Variants of a minibinder against ribosomal protein bL17

The target was bL17, a protein of the large subunit of the bacterial ribosome.

Target sequence: MRHRYSGRKLGRTSSHRDAMFRNMVTSLFEHERIVTTKEKAKELRPIAEKMITLGKRGDLHARRQALSYVRCAGVVHKLFGEIAEQFADRKGGYTRIIQTGVRRGDNASMAIIELVGYDETVAAATTEA

Starting minibinder, 81 residues: QRLYTIDEVADAMEEAAEELDKEYDRDIVDKFFGYIFDRFADRLEALGPDRLYTEEELKAILDELVRLLKEDVEAEAAAEQ

The site was mostly helical. The target presented nonpolar L60, L67, A73 and V76 alongside R63, R64 and H77, with D59 and C72 in adjoining loops. The binder met this surface with its first two helices.

Every structure and every effect on binding here was a computational prediction, not a measurement. Each design carried one edit to the template, meaning the best binder up to that point.

1. The edit was E to V at position 18, in the first helix, where the glutamate had rested against target G74. With valine, the complex was predicted to be more stable, and this design became the template. V18 only grazed target A73 and G74, and binder E14 lost its contact with target V76, so added packing did not explain the gain. A small nonpolar residue may simply have suited this uncharged patch better.

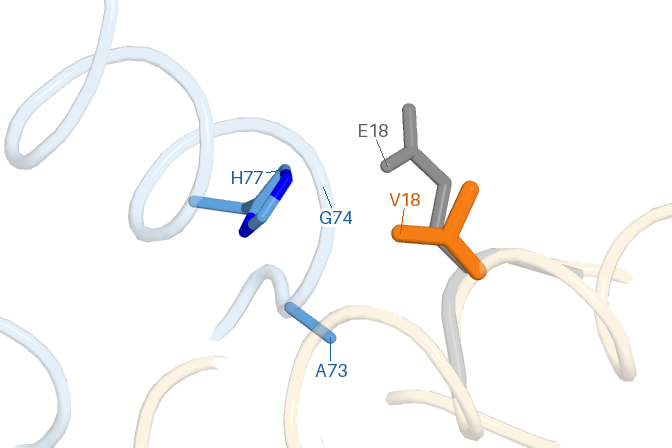
E to V at position 18 near target A73, G74 and H77, with the old side chain gray, the new one orange and target residues blue. Each close-up shows one of several predicted models, with close polar atoms joined by dashes; some don't hold up in repeat predictions, and the text doesn't count them.

2. A to V at position 41 enlarged a second-helix residue that lay against target L60 and R64. The edit probably impaired binding severely. Valine kept both neighbors, but binder F37 shifted from target L60 to R63, and binder D11 stopped packing against that arginine. The extra bulk seemed to disturb a close fit.

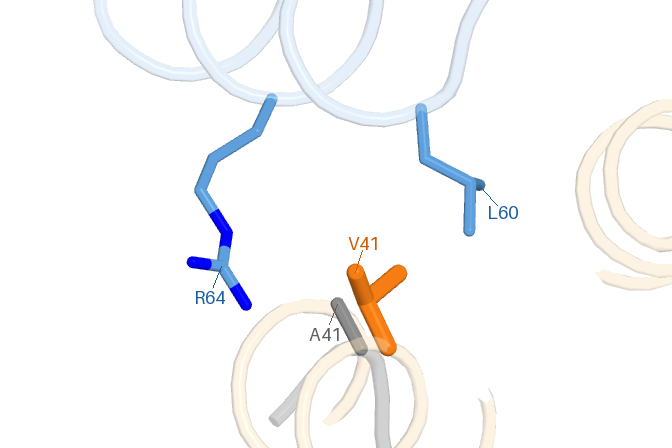
A to V at position 41, with target L60 and R64.

3. D to I at position 30 replaced a second-helix aspartate that touched target C72 and hydrogen-bonded to the backbone of target A73. By the model's account, this likely diminished binding greatly. The binder could no longer be placed reliably, perhaps because an isoleucine side chain cannot accept that hydrogen bond.

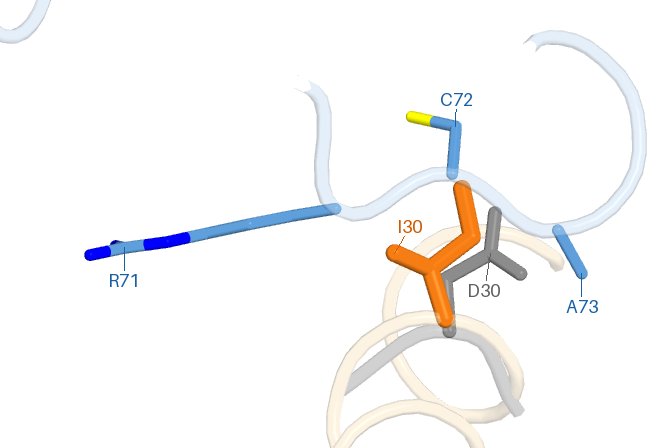
D to I at position 30, laid onto the template's pose beside target R71, C72 and A73.

4. D to W at position 38, in the second helix, changed a residue that made a salt bridge and a backbone hydrogen bond with target R64. Afterward, the predicted affinity was lower. Tryptophan leaned against the arginine without either polar interaction, and its large ring may have been a poor match for this charged spot.

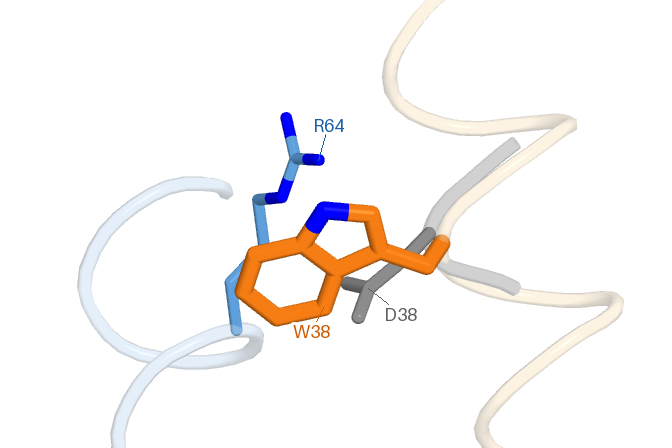
D to W at position 38, with target R64.

5. F to M at position 33 removed a second-helix ring seated on target L67 and A73. Modelled binding went down sharply. Methionine lost target L67 and only brushed A73, while binder E15 came off target H77. A flexible chain apparently could not cover the patch as the ring had.

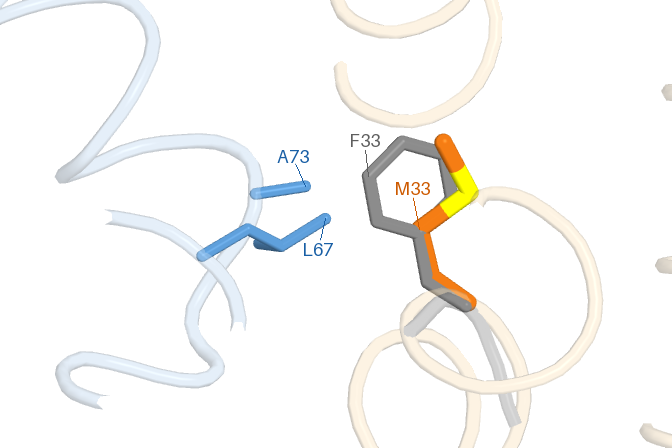
F to M at position 33, with target L67 and A73.

6. F to E at position 37 changed the ring one turn further along, which spanned target L60 and L67. Placed in the template, it shifted predicted binding very unfavorably. No dependable binding mode emerged, plausibly because a carboxylate is costly to bury against leucines.

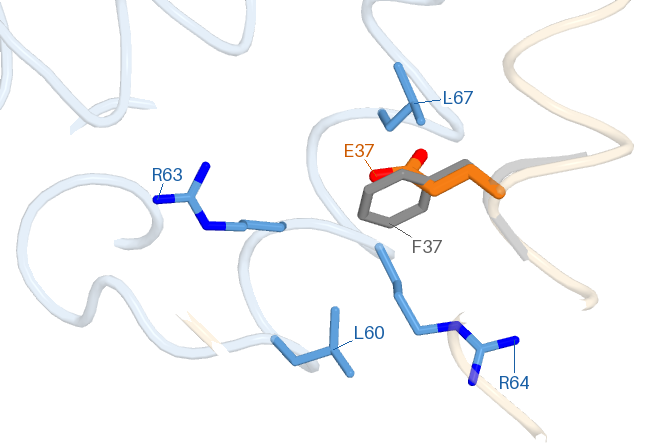
F to E at position 37, laid onto the template's pose beside target L60, R63, R64 and L67.

7. E to R at position 14 reversed the charge of a first-helix residue that touched target H77 and formed a salt bridge with target R63. With arginine there, the complex was expected to be far less stable. The model gave no trustworthy pose; a long, positive side chain facing target R63 was the likely difficulty.

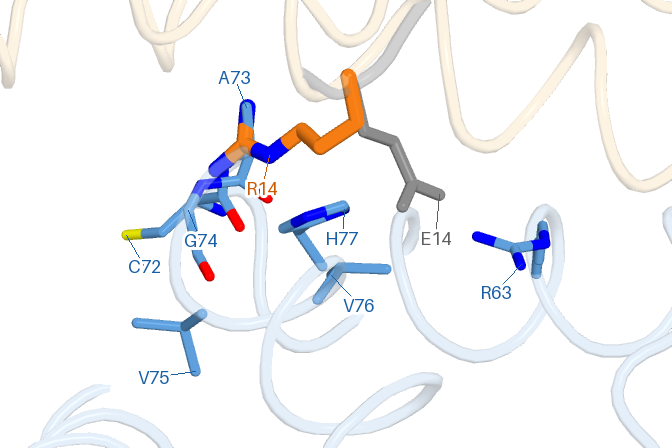
E to R at position 14, laid onto the template's pose near target R63, A73, V76 and H77.

8. A to D at position 41 put a carboxylate where the methyl group had met target L60 and R64. This probably weakened binding a great deal, and the binder's placement became uncertain. Any attraction to the arginine was presumably outweighed by crowding a larger, charged group against the leucine.

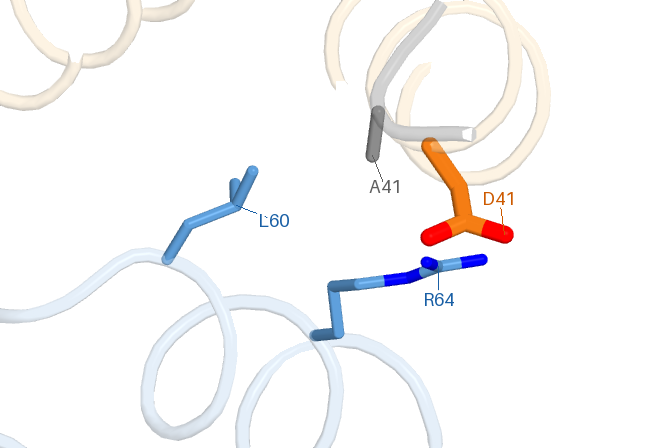
A to D at position 41, laid onto the template's pose beside target L60 and R64.

9. D to K at position 38 reversed the charge of an aspartate paired with target R64. According to the model, this likely had little effect on binding, and the template was kept. Lysine scarcely reached the arginine, while binder F37 gained contact with target R63. This salt bridge therefore looked dispensable, suggesting that tryptophan's earlier penalty came from its bulk or nonpolar character.

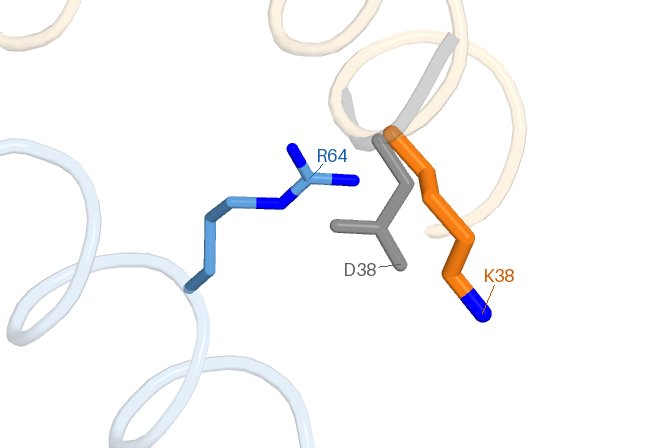
D to K at position 38, with target R64.

10. F to I at position 33 exchanged the ring on target L67 and A73 for a branched aliphatic group. The computed affinity was much lower after the edit. Isoleucine held target A73 but not L67, and binder D38 lost its backbone hydrogen bond to target R64. As with methionine, hydrophobicity without the ring's reach seemed insufficient.

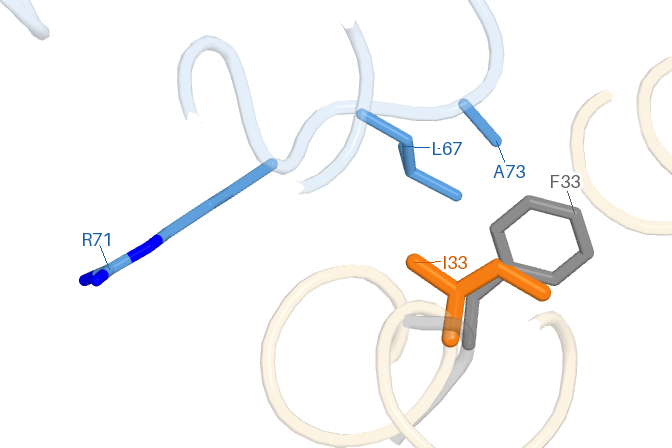
F to I at position 33, with target L67, R71 and A73.

11. F to L at position 37 put a smaller nonpolar residue where the ring had bridged target L60 and L67. Predicted binding went down. Leucine retained only target L67, and binder D11 lost its packing on target R63. Binder V18 and D30 settled against target A73, but this apparently did not make up for the broken bridge.

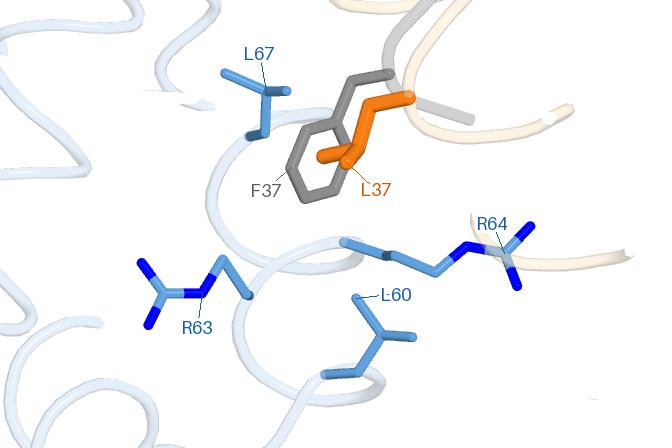
F to L at position 37, with target L60, R63, R64 and L67.

12. D to Y at position 42 replaced another second-helix aspartate salt-bridged to target R64. In the template, this moved computed binding strongly in the unfavorable direction. Tyrosine found no lasting contact with the target, and the backbone hydrogen bond from binder D38 also disappeared. The charge at position 42 may have mattered more than that at 38, though tyrosine's size could also have contributed.

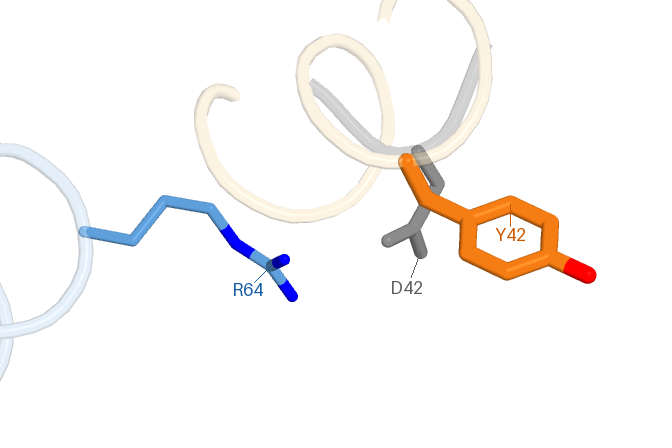
D to Y at position 42, with target R64.

13. D to W at position 7 changed a residue early in the first helix that touched target D59 and hydrogen-bonded to the backbone of target L60. With tryptophan, the modelled complex was much less stable. It had no well-defined arrangement, possibly because the ring could not fit so near the target's backbone.

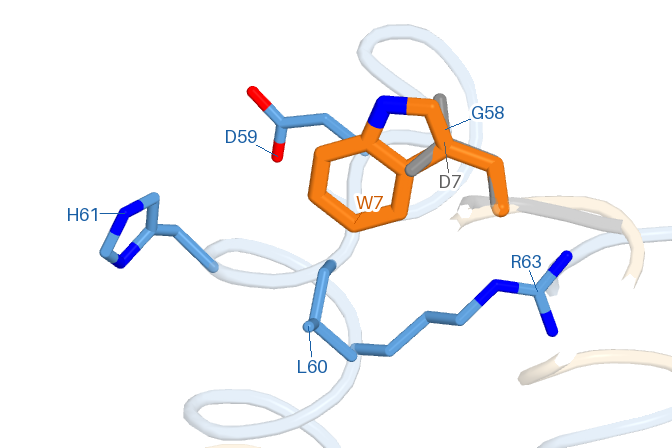
D to W at position 7, laid onto the template's pose near target G58, D59 and L60.

14. A to T at position 10 enlarged a first-helix alanine that only skimmed target L60 and R63. The edit probably impaired binding badly. With no reliable pose, there were no new contacts to explain why, but the alanine may have occupied a gap too tight for a branched, polar side chain.

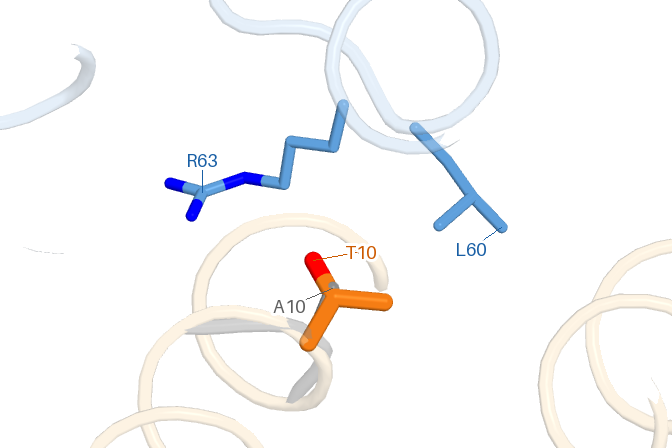
A to T at position 10, laid onto the template's pose beside target L60 and R63.

15. A to I at position 41 added nonpolar bulk where alanine touched target L60 and R64. The model indicated that this likely reduced binding greatly. Isoleucine still met both, but binder F37 lost target L60, binder D11 lost its packing on target R63, and binder D38 lost its backbone hydrogen bond. Like valine, it seemed to wedge its neighbors out of place.

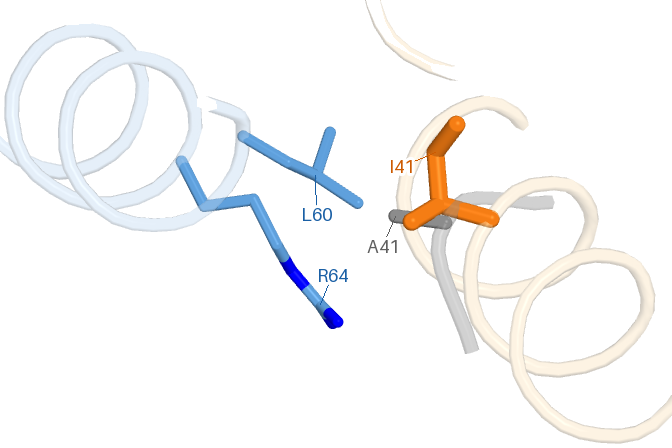
A to I at position 41, with target L60 and R64.

16. E to I at position 14 removed the acid that lay against target H77 and paired with target R63. Predicted affinity was higher afterward, and this design, which retained V18, became the template. Isoleucine contacted target R63, A73 and H77. Binder V18 now packed against target A73 and binder F37 against target R63, although binder D11 gave up its hydrogen bond to target H77. The broader nonpolar packing plausibly outweighed the lost polar interactions.

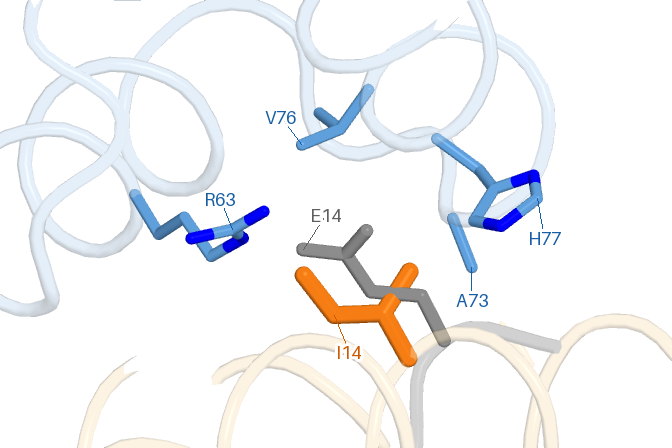
E to I at position 14, with target R63, A73, V76 and H77.

17. D to E at position 7 lengthened the acid that touched target D59 and bonded to the backbone of target L60. Modelled binding stayed about where it was, and the edit was not carried forward. Glutamate kept the D59 contact without the hydrogen bond, and binder D11 no longer packed against target R63. That hydrogen bond did not appear essential, at least with an acid still present.

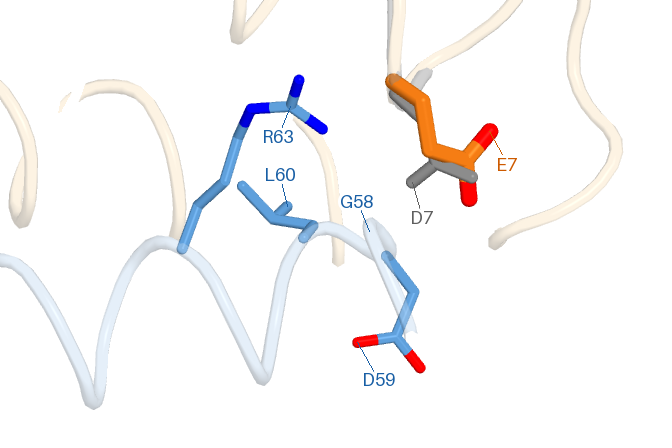
D to E at position 7, with target G58, D59, L60 and R63.

18. D to L at position 7 swapped the same aspartate, beside target D59 and L60, for a nonpolar residue of similar shape. Placed in the template, it shifted predicted binding unfavorably. Leucine touched both target residues, but binder D11, I14 and F37 all lost their packing against target R63. The local contact seemed to come at the expense of the wider fit.

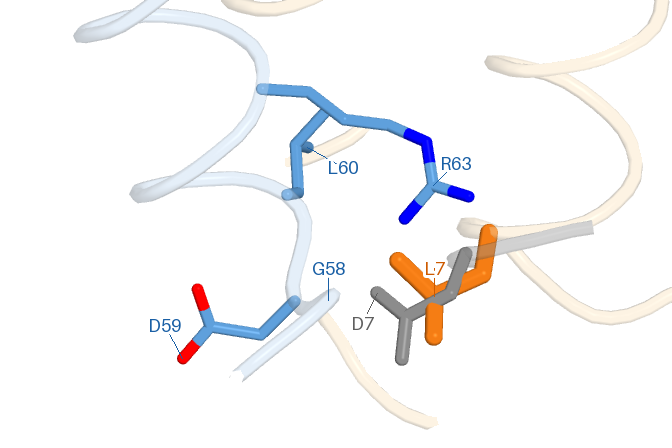
D to L at position 7, with target G58, D59, L60 and R63.

The best of the series was design 16, which combined E to V at position 18 with E to I at position 14. It ranked far above the start in predicted binding, and its interface was modelled with confidence.

Final sequence: QRLYTIDEVADAMIEAAVELDKEYDRDIVDKFFGYIFDRFADRLEALGPDRLYTEEELKAILDELVRLLKEDVEAEAAAEQ

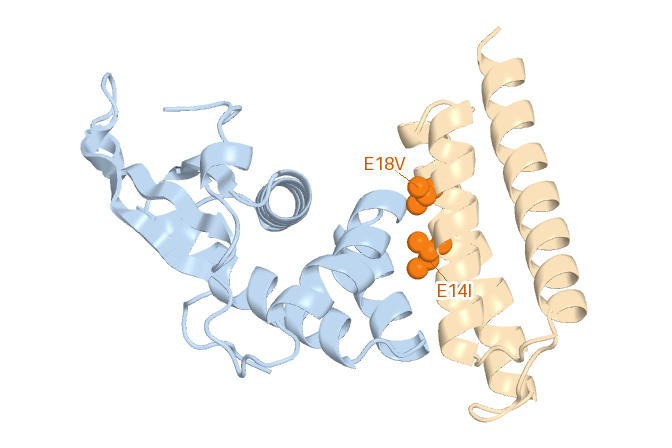
The whole final complex, with the target pale blue, the binder pale orange and the edited side chains I14 and V18 as orange spheres.

The predictions favored a binder that covered target L60, L67 and A73 with phenylalanines at positions 33 and 37; smaller or more flexible nonpolar residues did not substitute. They favored alanine at positions 10 and 41, where every larger residue tried was heavily penalized. At positions 14 and 18, facing target A73 and H77, they preferred branched nonpolar side chains to glutamate.

Around that core, the predictions favored aspartate at position 30 against the target's backbone, aspartate at 42 opposite target R64, and either acid at 7. Position 38 tolerated either charge. Binder D11, R26 and E45 also formed modelled salt bridges, but were never varied. The things to avoid, on this evidence, were bulk at 10 or 41, an acid at 37 or 41, arginine at 14, and aliphatic or aromatic replacements like those tried for the acids at 7, 30, 38 and 42.